A protein surface that mixes charged and greasy groups poses an awkward problem: a binder has to displace water from the nonpolar patches without stranding the charges beside them. The site on this NUDIX hydrolase from Clostridia was of that kind, with aromatic rings, arginines, glutamates and a proline-rich loop all within reach of a 69-residue helical minibinder.

Target sequence: MHETLRKDQLYVTVDILILTEKSGGLKLLLSQRPLPPAQGKWALPGRFVAQEESAEETVRELLAEMLPVRQYYSEQLYTFTQPGRDPRGRVLSVAYLVIVPWQRLQPALEQEGVTLKCFSVSTGESGFALTSPEGVPLSMEELAFDHFAIIRTGVARLQGKIDYTDIGFQFLNTPAAFPLSELQRVFEAVLGKAQDASNFRRFVRGRYEDSGKIAPAEVAPPRGKGRPATLYRWQNERRDRS

Starting binder: MDRVAEIFALENEFMKLLYKARKYGYKPLNLDGTLKPDGLGLYKSNPKFAYYAKRLEKALKKFQKFIKE

Co-folded model of the target and the binder:
Amino acid sequence: MHETLRKDQLYVTVDILILTEKSGGLKLLLSQRPLPPAQGKWALPGRFVAQEESAEETVRELLAEMLPVRQYYSEQLYTFTQPGRDPRGRVLSVAYLVIVPWQRLQPALEQEGVTLKCFSVSTGESGFALTSPEGVPLSMEELAFDHFAIIRTGVARLQGKIDYTDIGFQFLNTPAAFPLSELQRVFEAVLGKAQDASNFRRFVRGRYEDSGKIAPAEVAPPRGKGRPATLYRWQNERRDRS
Amino acid sequence: MDRVAEIFALENEFMKLLYKARKYGYKPLNLDGTLKPDGLGLYKSNPKFAYYAKRLEKALKKFQKFIKE
């Protein structure tokens, strides 16, 4: 076999779509590229996969370096292979979907020197859009490479599976004791539309409670005036994902 | 090492330094993404700030020289 088969080498990067839910809104993290190509444009956190590392190891190391969180959910999203997507060479991106509950993410983002910014995601009738924390729309041209397509793919993946899987529970701040209103905010954030509380409760019972995926928590709700919300526990054992 | 692999290696090293610098409150970049000289007034009181500033500048110059070739 001639070595000529290696002249057109493929390079692999990871790109990480880090998602959270805050107050019924879906959020993602971007930072500006400090180096060419696409210097100054907003990008997903990413890294070249070195010859001695797996994509999973590369994601783990990048997250540990840029964001002081110990626990998160991670899954491979898709491999982006369009020729020309990276001007540096023939580069494939193994993109990852990462979910961090807001209570864990917020203190990390407030640390000195962190360059990640939290953008709002909308998927309304006017189409897919990203908005800065200051309310300024982010255009597709302000994103590096094909990262706009990666983000759209990740959001579409969530929308397509949230009703049929446990992935919505990965956004919960306290899966051992959560009110249904928090889960409803997650569904509304991902689906981009408001939901009726009674219909949502009925859906949750049919989809999750009757099958034993959630149950009322054994911890009593806090006492106070009015009727406190019932807390639930996610019964599915969580894999250690640090 | 081929050119593409070297560009990625230089970028990886720069980004690792950048993320480590956050630990000490060093904000090495201007809004346009360029590297600030010596940072924002912590240079004299924090030797690690000076350390990261010098290494980031060196890494940036090496990267810039390489991509011009």

All structures and outcomes described here were predicted by computer, and none was tested in the laboratory. Each mutant was made from, and compared with, the best binder design so far, called the baseline.

The mutation p.Val4Asp put a carboxylate near the start of the binder's first helix, where valine had rested against the target's Tyr11 and Arg88. Predicted binding was essentially unchanged, and the starting design remained the baseline. The aspartate still touched Tyr11 but did not pair with Arg88, while binder Ala5 also came to lie against Tyr11. The position was probably exposed enough to keep a charge hydrated.

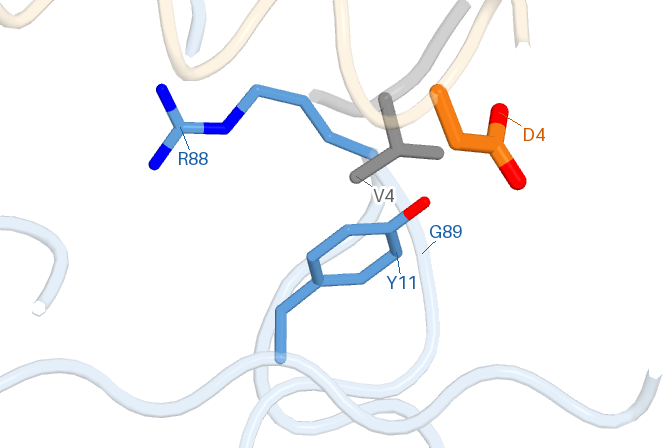
The p.Val4Asp site, with the old side chain in gray, the new one in orange, and target Tyr11, Arg88 and Gly89 in blue. The close-ups each come from a single predicted structure, whose polar contacts are dashed; the discussion ignores those that don't recur across predictions.

In p.Met15Ile + p.Leu29Gly, both mutations lay near target Pro34, which the methionine pressed against and the leucine, in a binder loop, only grazed. The modelled interface was about as good as before, and neither mutation was kept. Isoleucine scarcely reached the proline, glycine had no lasting partner, and some contacts elsewhere lapsed, including that of binder Lys16 with target Arg47. These contacts apparently mattered little, unless the mutations offset each other.

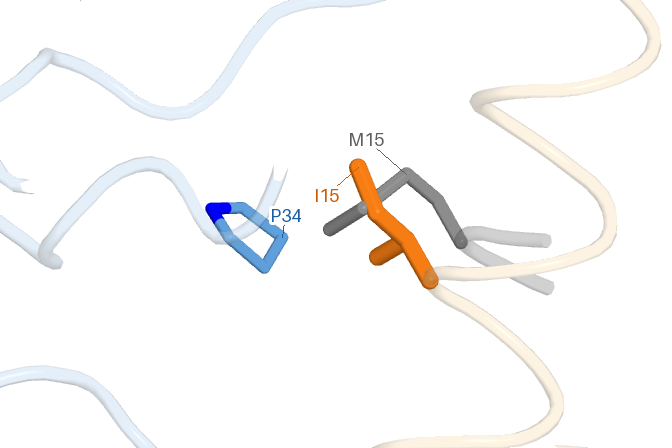
The p.Met15Ile mutation beside target Pro34.

With p.Phe66Ala, the third helix lost an aromatic ring that had made no consistent contact with the target. The mutation was predicted to strengthen binding and entered the baseline. Alanine did not engage the target either, and neighbouring binder Ile67 lost touch with target Pro36, so the contacts did not explain the gain. Removing bulk may have let the helices settle differently.

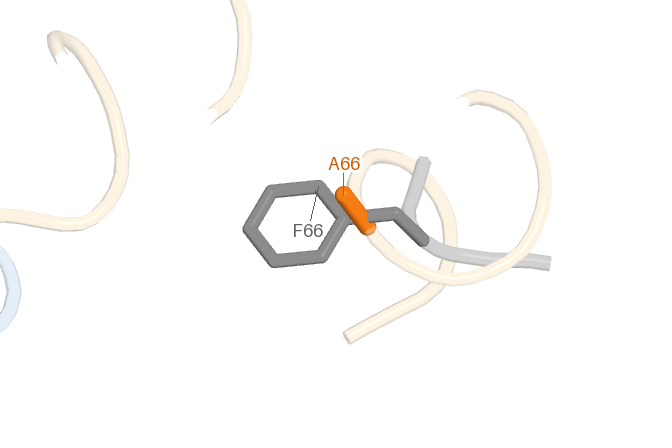
The p.Phe66Ala site, with no target residue near enough to be drawn.

The mutant p.Tyr19Leu + p.Gly25Arg altered a tyrosine that lay against Glu65 and Met66 on a target helix, and a loop glycine that brushed target Glu112. It was predicted to bind more weakly and was set aside. Leucine retained the tyrosine's partners, and arginine leaned on Glu112 without forming a salt bridge. Leucine may have covered the helix less well than a ring, or the loop may have needed glycine's flexibility; the two effects could not be separated.

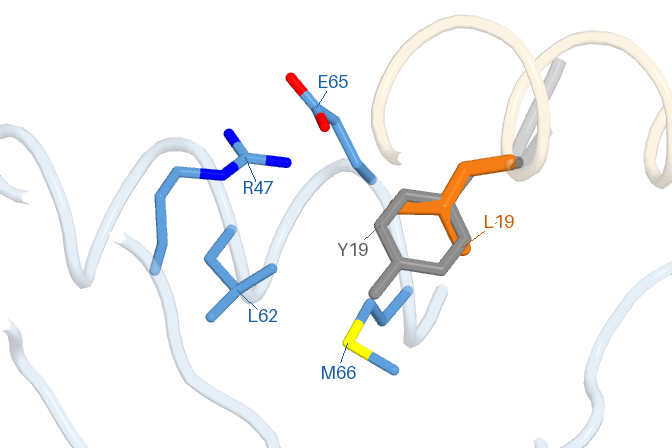
The p.Tyr19Leu mutation among target Arg47, Leu62, Glu65 and Met66.

In p.Phe8Trp + p.Asp32Lys, the phenylalanine had nestled among the target's Tyr11, Phe48, Arg88 and Val91, whereas the loop aspartate had no regular partner. The modelled interface deteriorated, so the baseline stood. Tryptophan exchanged Tyr11 for target Thr13, and the lysine residue made a backbone hydrogen bond to target Gln32, but binder Asn12 lost its hydrogen bond to the backbone of target Phe48. The larger ring may have displaced the helix, although the charge reversal could also have contributed.

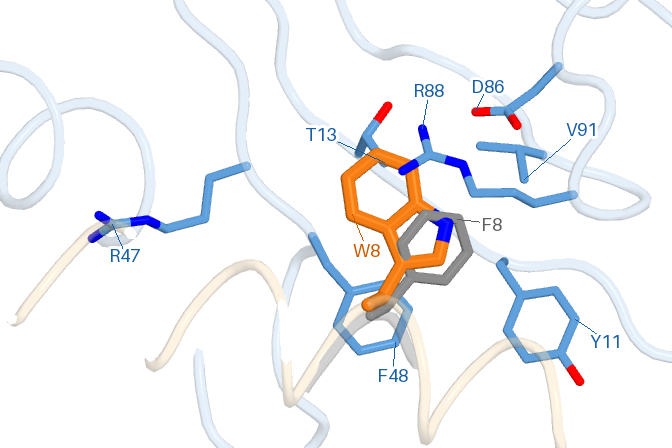
The p.Phe8Trp mutation with target residues including Tyr11, Thr13, Phe48, Arg88 and Val91.

The mutation p.Val4Thr swapped a methyl group for a hydroxyl on a residue that now touched only target Tyr11. It made no appreciable difference to predicted binding and was not adopted. Threonine met the same ring, presumably because it preserved valine's branched shape.

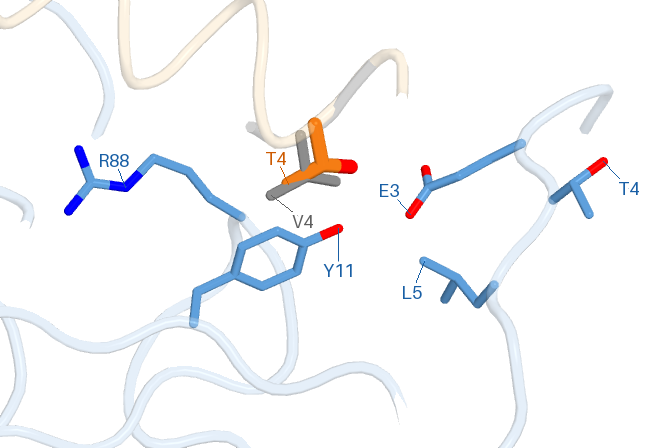
The p.Val4Thr mutation near target Glu3, Thr4, Leu5, Tyr11 and Arg88.

In p.Phe8Val, a small aliphatic group replaced the ring seated among target Tyr11, Phe48, Arg88 and Val91. Predicted binding was weaker, and phenylalanine stayed. Valine reached Tyr11 and Phe48 but fell short of Arg88 and Val91, and binder Glu11 lost its salt bridge to target Arg33. New contacts between binder Ala5 and target Tyr11 did not compensate. Together with the tryptophan mutant, this suggested a pocket best filled by something of phenylalanine's size.

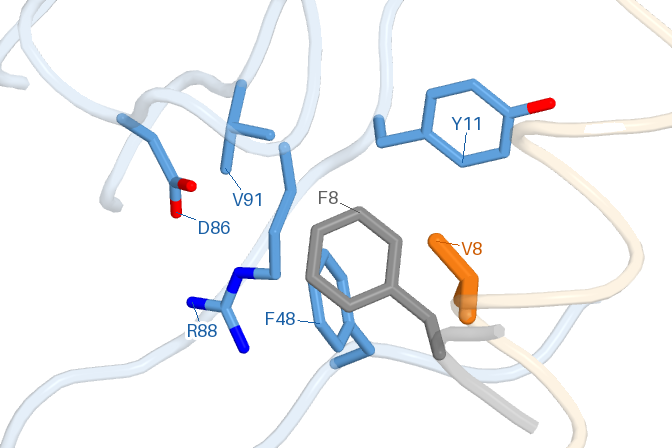
The p.Phe8Val mutation facing target Tyr11, Phe48, Asp86, Arg88 and Val91.

The asparagine replaced in p.Asn12Thr had lain along target Arg47 and hydrogen-bonded to the backbone of target Phe48. The mutant was predicted to bind about as tightly as the baseline, which was retained. Threonine kept the Arg47 contact but not the hydrogen bond. That bond may have been worth little on balance, since polar groups must give up water to pair with each other.

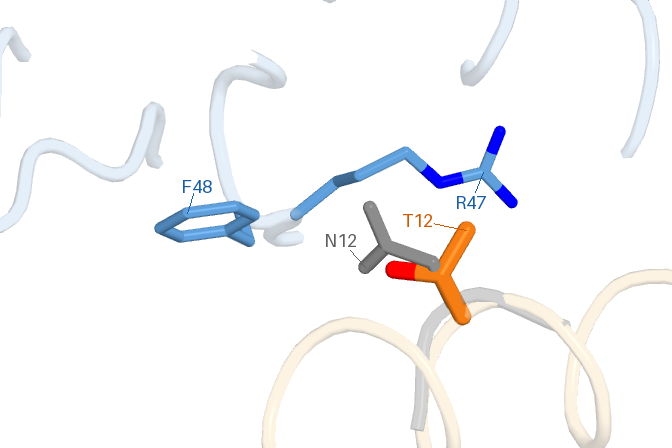
The p.Asn12Thr mutation next to target Arg47 and Phe48.

With p.Tyr19Glu, an acid took the place of the ring lying across target Glu65 and Met66. This was predicted to weaken binding and was discarded. Glutamate touched only Met66, and repulsion from Glu65 was a plausible factor. Because the mutant carrying uncharged leucine had also fallen behind, loss of the broad aromatic face offered an explanation common to both.

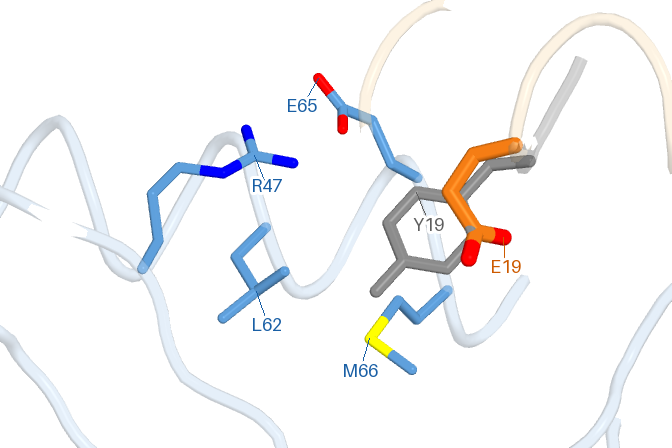
The p.Tyr19Glu mutation with target Arg47, Leu62, Glu65 and Met66.

The mutation p.Arg22Met replaced a first-helix arginine that contacted Gly113 and Thr115 in a target loop and formed a hydrogen bond with the latter. The modelled interface improved, and Met22 joined Ala66 in the baseline. Methionine lay against the same residues without the hydrogen bond. A flexible, neutral chain probably offered a similar fit without the cost of partly dehydrating a charge.

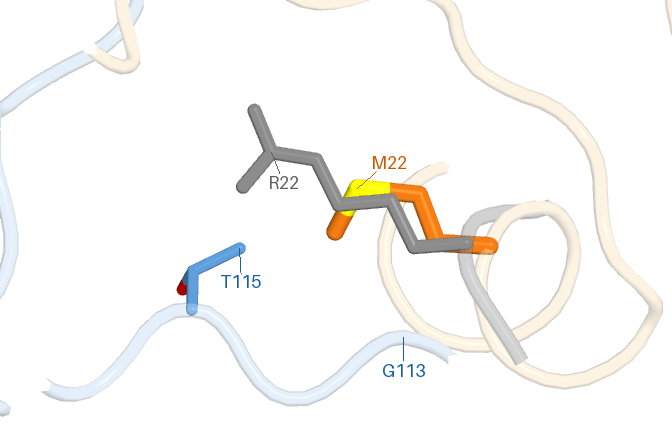
The p.Arg22Met mutation against target Gly113 and Thr115.

In p.Leu29Thr, the original loop residue had made only glancing contact with target Pro34 and Thr115. Weaker binding was predicted, and leucine was kept. Threonine just reached Thr115, while further along the loop binder Asp32 lost a backbone hydrogen bond to target Gln32 and binder Thr34 parted from target Gln39. Since glycine had been tolerated here in an earlier double mutant, loss of leucine's bulk seemed an insufficient reason. Threonine's branching close to the backbone may instead have reshaped the loop.

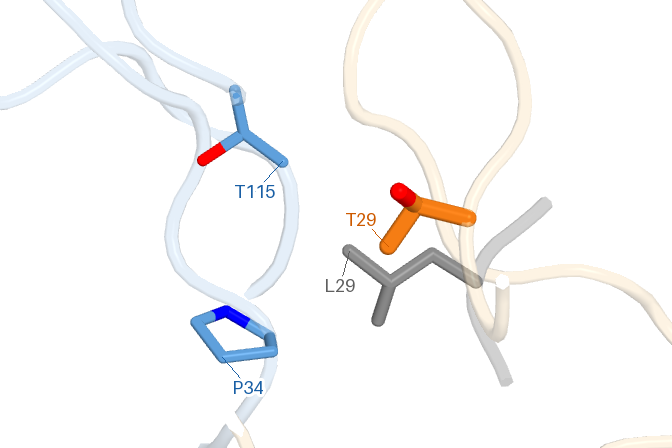
The p.Leu29Thr mutation near target Pro34 and Thr115.

The mutation p.Glu11Gly removed a binder carboxylate that formed salt bridges with the target's Arg33 and Arg88. The mutant was predicted to bind more weakly and went no further. Glycine made no sustained contact, leaving the arginines without this countercharge. That was the likeliest cause, although glycine also tends to destabilize a helix.

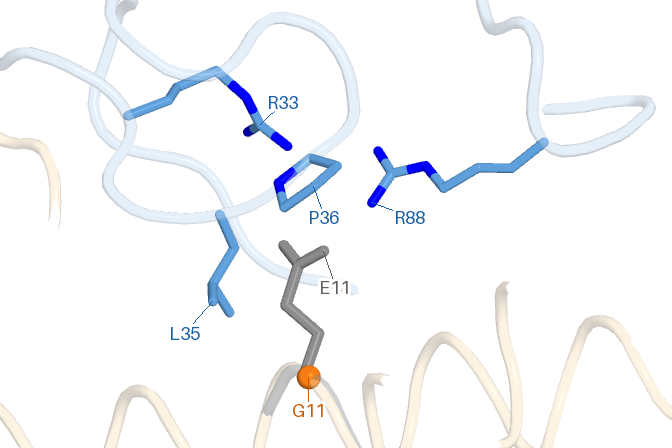
The p.Glu11Gly site with target Arg33, Leu35, Pro36 and Arg88.

The pair p.Asp2Ser + p.Met22Arg changed an aspartate that both touched and hydrogen-bonded to target Tyr11, and the methionine lying on target Gly113 and Thr115. The modelled interface deteriorated, and neither mutation was carried forward. Serine kept only the hydrogen bond, arginine recovered its bond to Thr115, and the binder's loop let go of target Gln32 and Gln39. Suspicion fell mainly on the arginine, because it reversed an earlier gain.

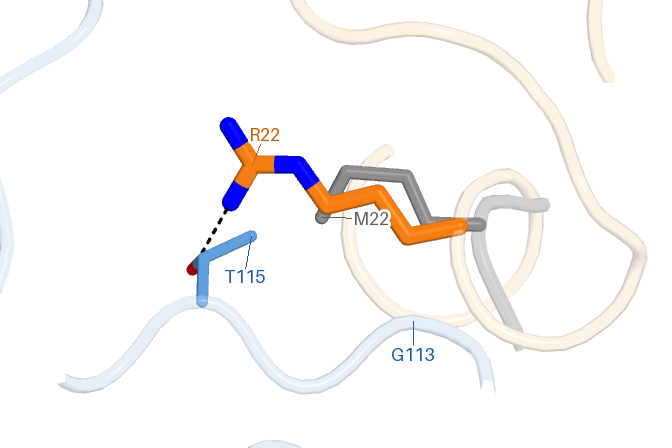
The p.Met22Arg mutation beside target Gly113 and Thr115.

In p.Pro28Tyr + p.Phe63Tyr, tyrosines replaced a loop proline with no persistent target contact and a third-helix phenylalanine that rested on target Leu35 and Pro36. This mutant was predicted to bind more tightly and became the baseline. Binder Tyr63 preserved the ring contacts and added hydrogen bonds to target Arg88 and the backbone of Pro36.

Binder Tyr28 did not itself engage the target, but contacts around it shifted. Binder Tyr26 and Leu31 met target Gly113 and Gln32, respectively, while other loop contacts lapsed, among them the salt bridge from binder Lys27 to target Glu112. The hydroxyl of Tyr63 was an attractive explanation, but the loop may also have helped, and neither mutation was examined alone.

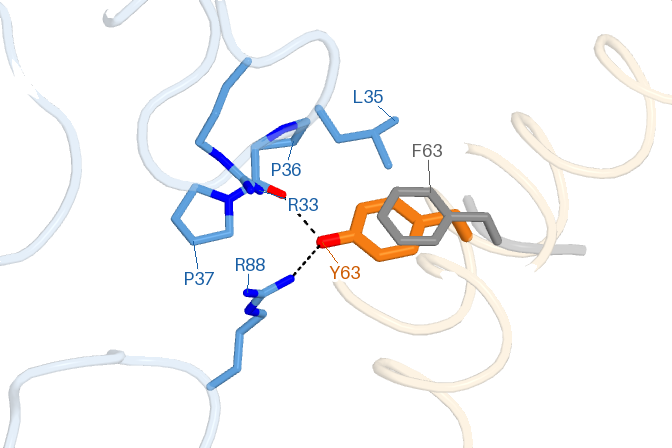
The p.Phe63Tyr mutation with target Arg33, Leu35, Pro36, Pro37 and Arg88.

On its own, p.Asp2Ser shortened the residue that leaned on target Tyr11 and shared a hydrogen bond with it. Predicted binding held roughly level, and aspartate remained. Serine maintained the hydrogen bond, and binder Ala5 moved against Tyr11. The charge thus appeared dispensable, supporting the inference that arginine at binder position 22 had caused the earlier setback.

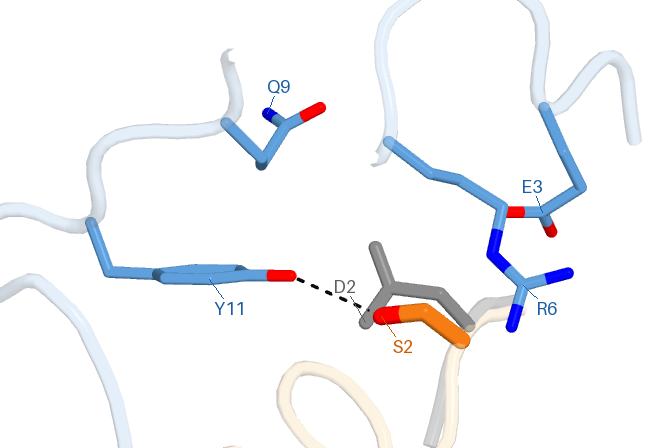
The p.Asp2Ser mutation near target Glu3, Arg6, Gln9 and Tyr11.

The mutation p.Ile7Val trimmed a first-helix side chain that only skimmed target Arg88. The modelled interface neither improved nor deteriorated appreciably, leaving the baseline in place. Valine made the same marginal contact, so the extra carbon had probably contributed little.

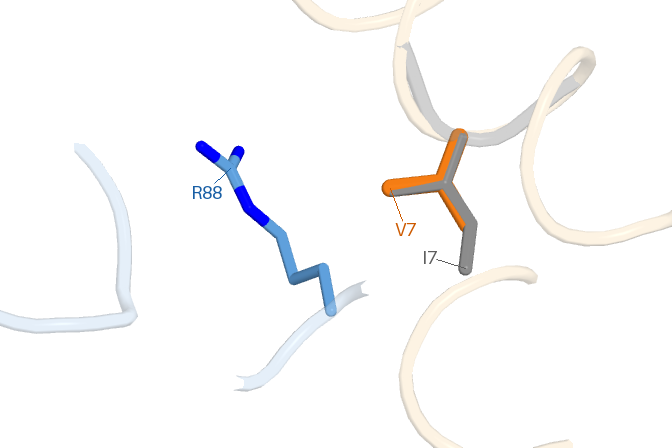
The p.Ile7Val mutation beside target Arg88.

With p.Phe14His, a smaller, more polar ring replaced one that covered target Pro34 and Leu35. Binding was predicted to be much the same, and the mutation was not retained. Histidine touched both residues, although binder Met15 slipped away from Pro34. A flat ring seemed sufficient here, even a less hydrophobic one.

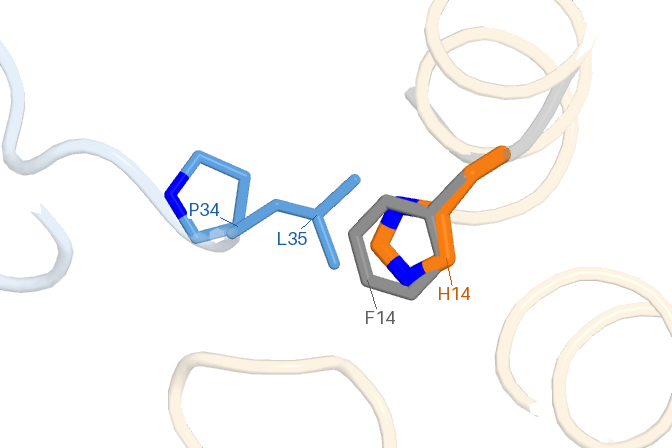
The p.Phe14His mutation against target Pro34 and Leu35.

The mutation p.Val4Ile enlarged the side chain adjoining target Tyr11. Predicted binding was comparable to that of the baseline, so valine stayed. Isoleucine additionally reached target Gly89, to no evident benefit. Like aspartate and threonine before it, it pointed to a permissive position at the rim of the interface.

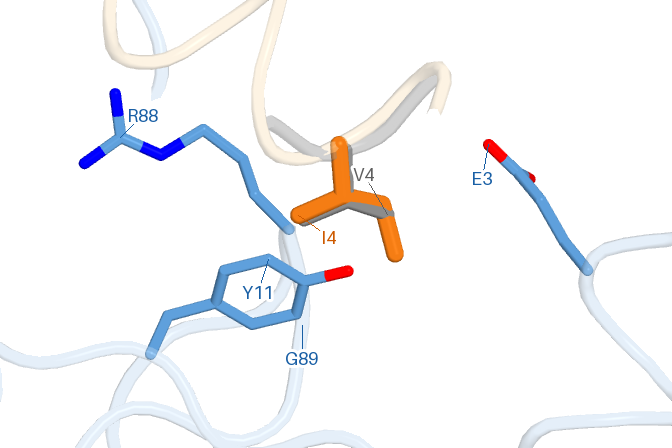
The p.Val4Ile mutation among target Glu3, Tyr11, Arg88 and Gly89.

The best design overall carried p.Arg22Met + p.Pro28Tyr + p.Phe63Tyr + p.Phe66Ala. Its predicted binding was far stronger than that of the starting design, and its interface was modelled with confidence.

Final binder: MDRVAEIFALENEFMKLLYKAMKYGYKYLNLDGTLKPDGLGLYKSNPKFAYYAKRLEKALKKYQKAIKE

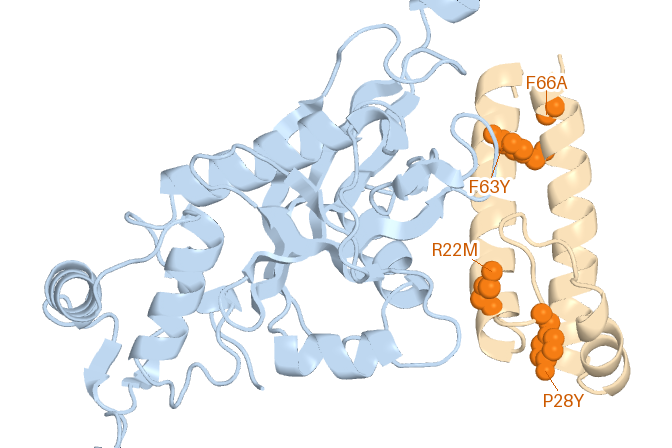
The whole final complex, with the target in pale blue, the binder in pale orange, and side chains that differ from the start as orange spheres.

The predictions favored a binder whose first helix matched the target patch by patch: phenylalanine at position 8 for the pocket of Tyr11, Phe48, Arg88 and Val91; a carboxylate at 11 for Arg33 and Arg88; tyrosine at 19 across Leu62, Glu65 and Met66; and neutral methionine at 22 against Gly113 and Thr115. Binder Phe14, Met15, Leu18 and Leu31 gathered around target Pro34. Also favored were a small residue at binder position 66 and, as a pair, tyrosines at 28 and 63, the latter combining ring contact with hydrogen bonding at the target's proline-rich loop.

Binder positions 2, 4, 7, 12 and 14 tolerated the substitutions tried but yielded no predicted gain. The models argued against shrinking Phe8, removing the side chain of Glu11, and placing an acid at 19, arginine at 22 or threonine at 29. Tryptophan at 8 and leucine at 19 also looked best avoided, though less certainly, since each appeared only alongside another mutation.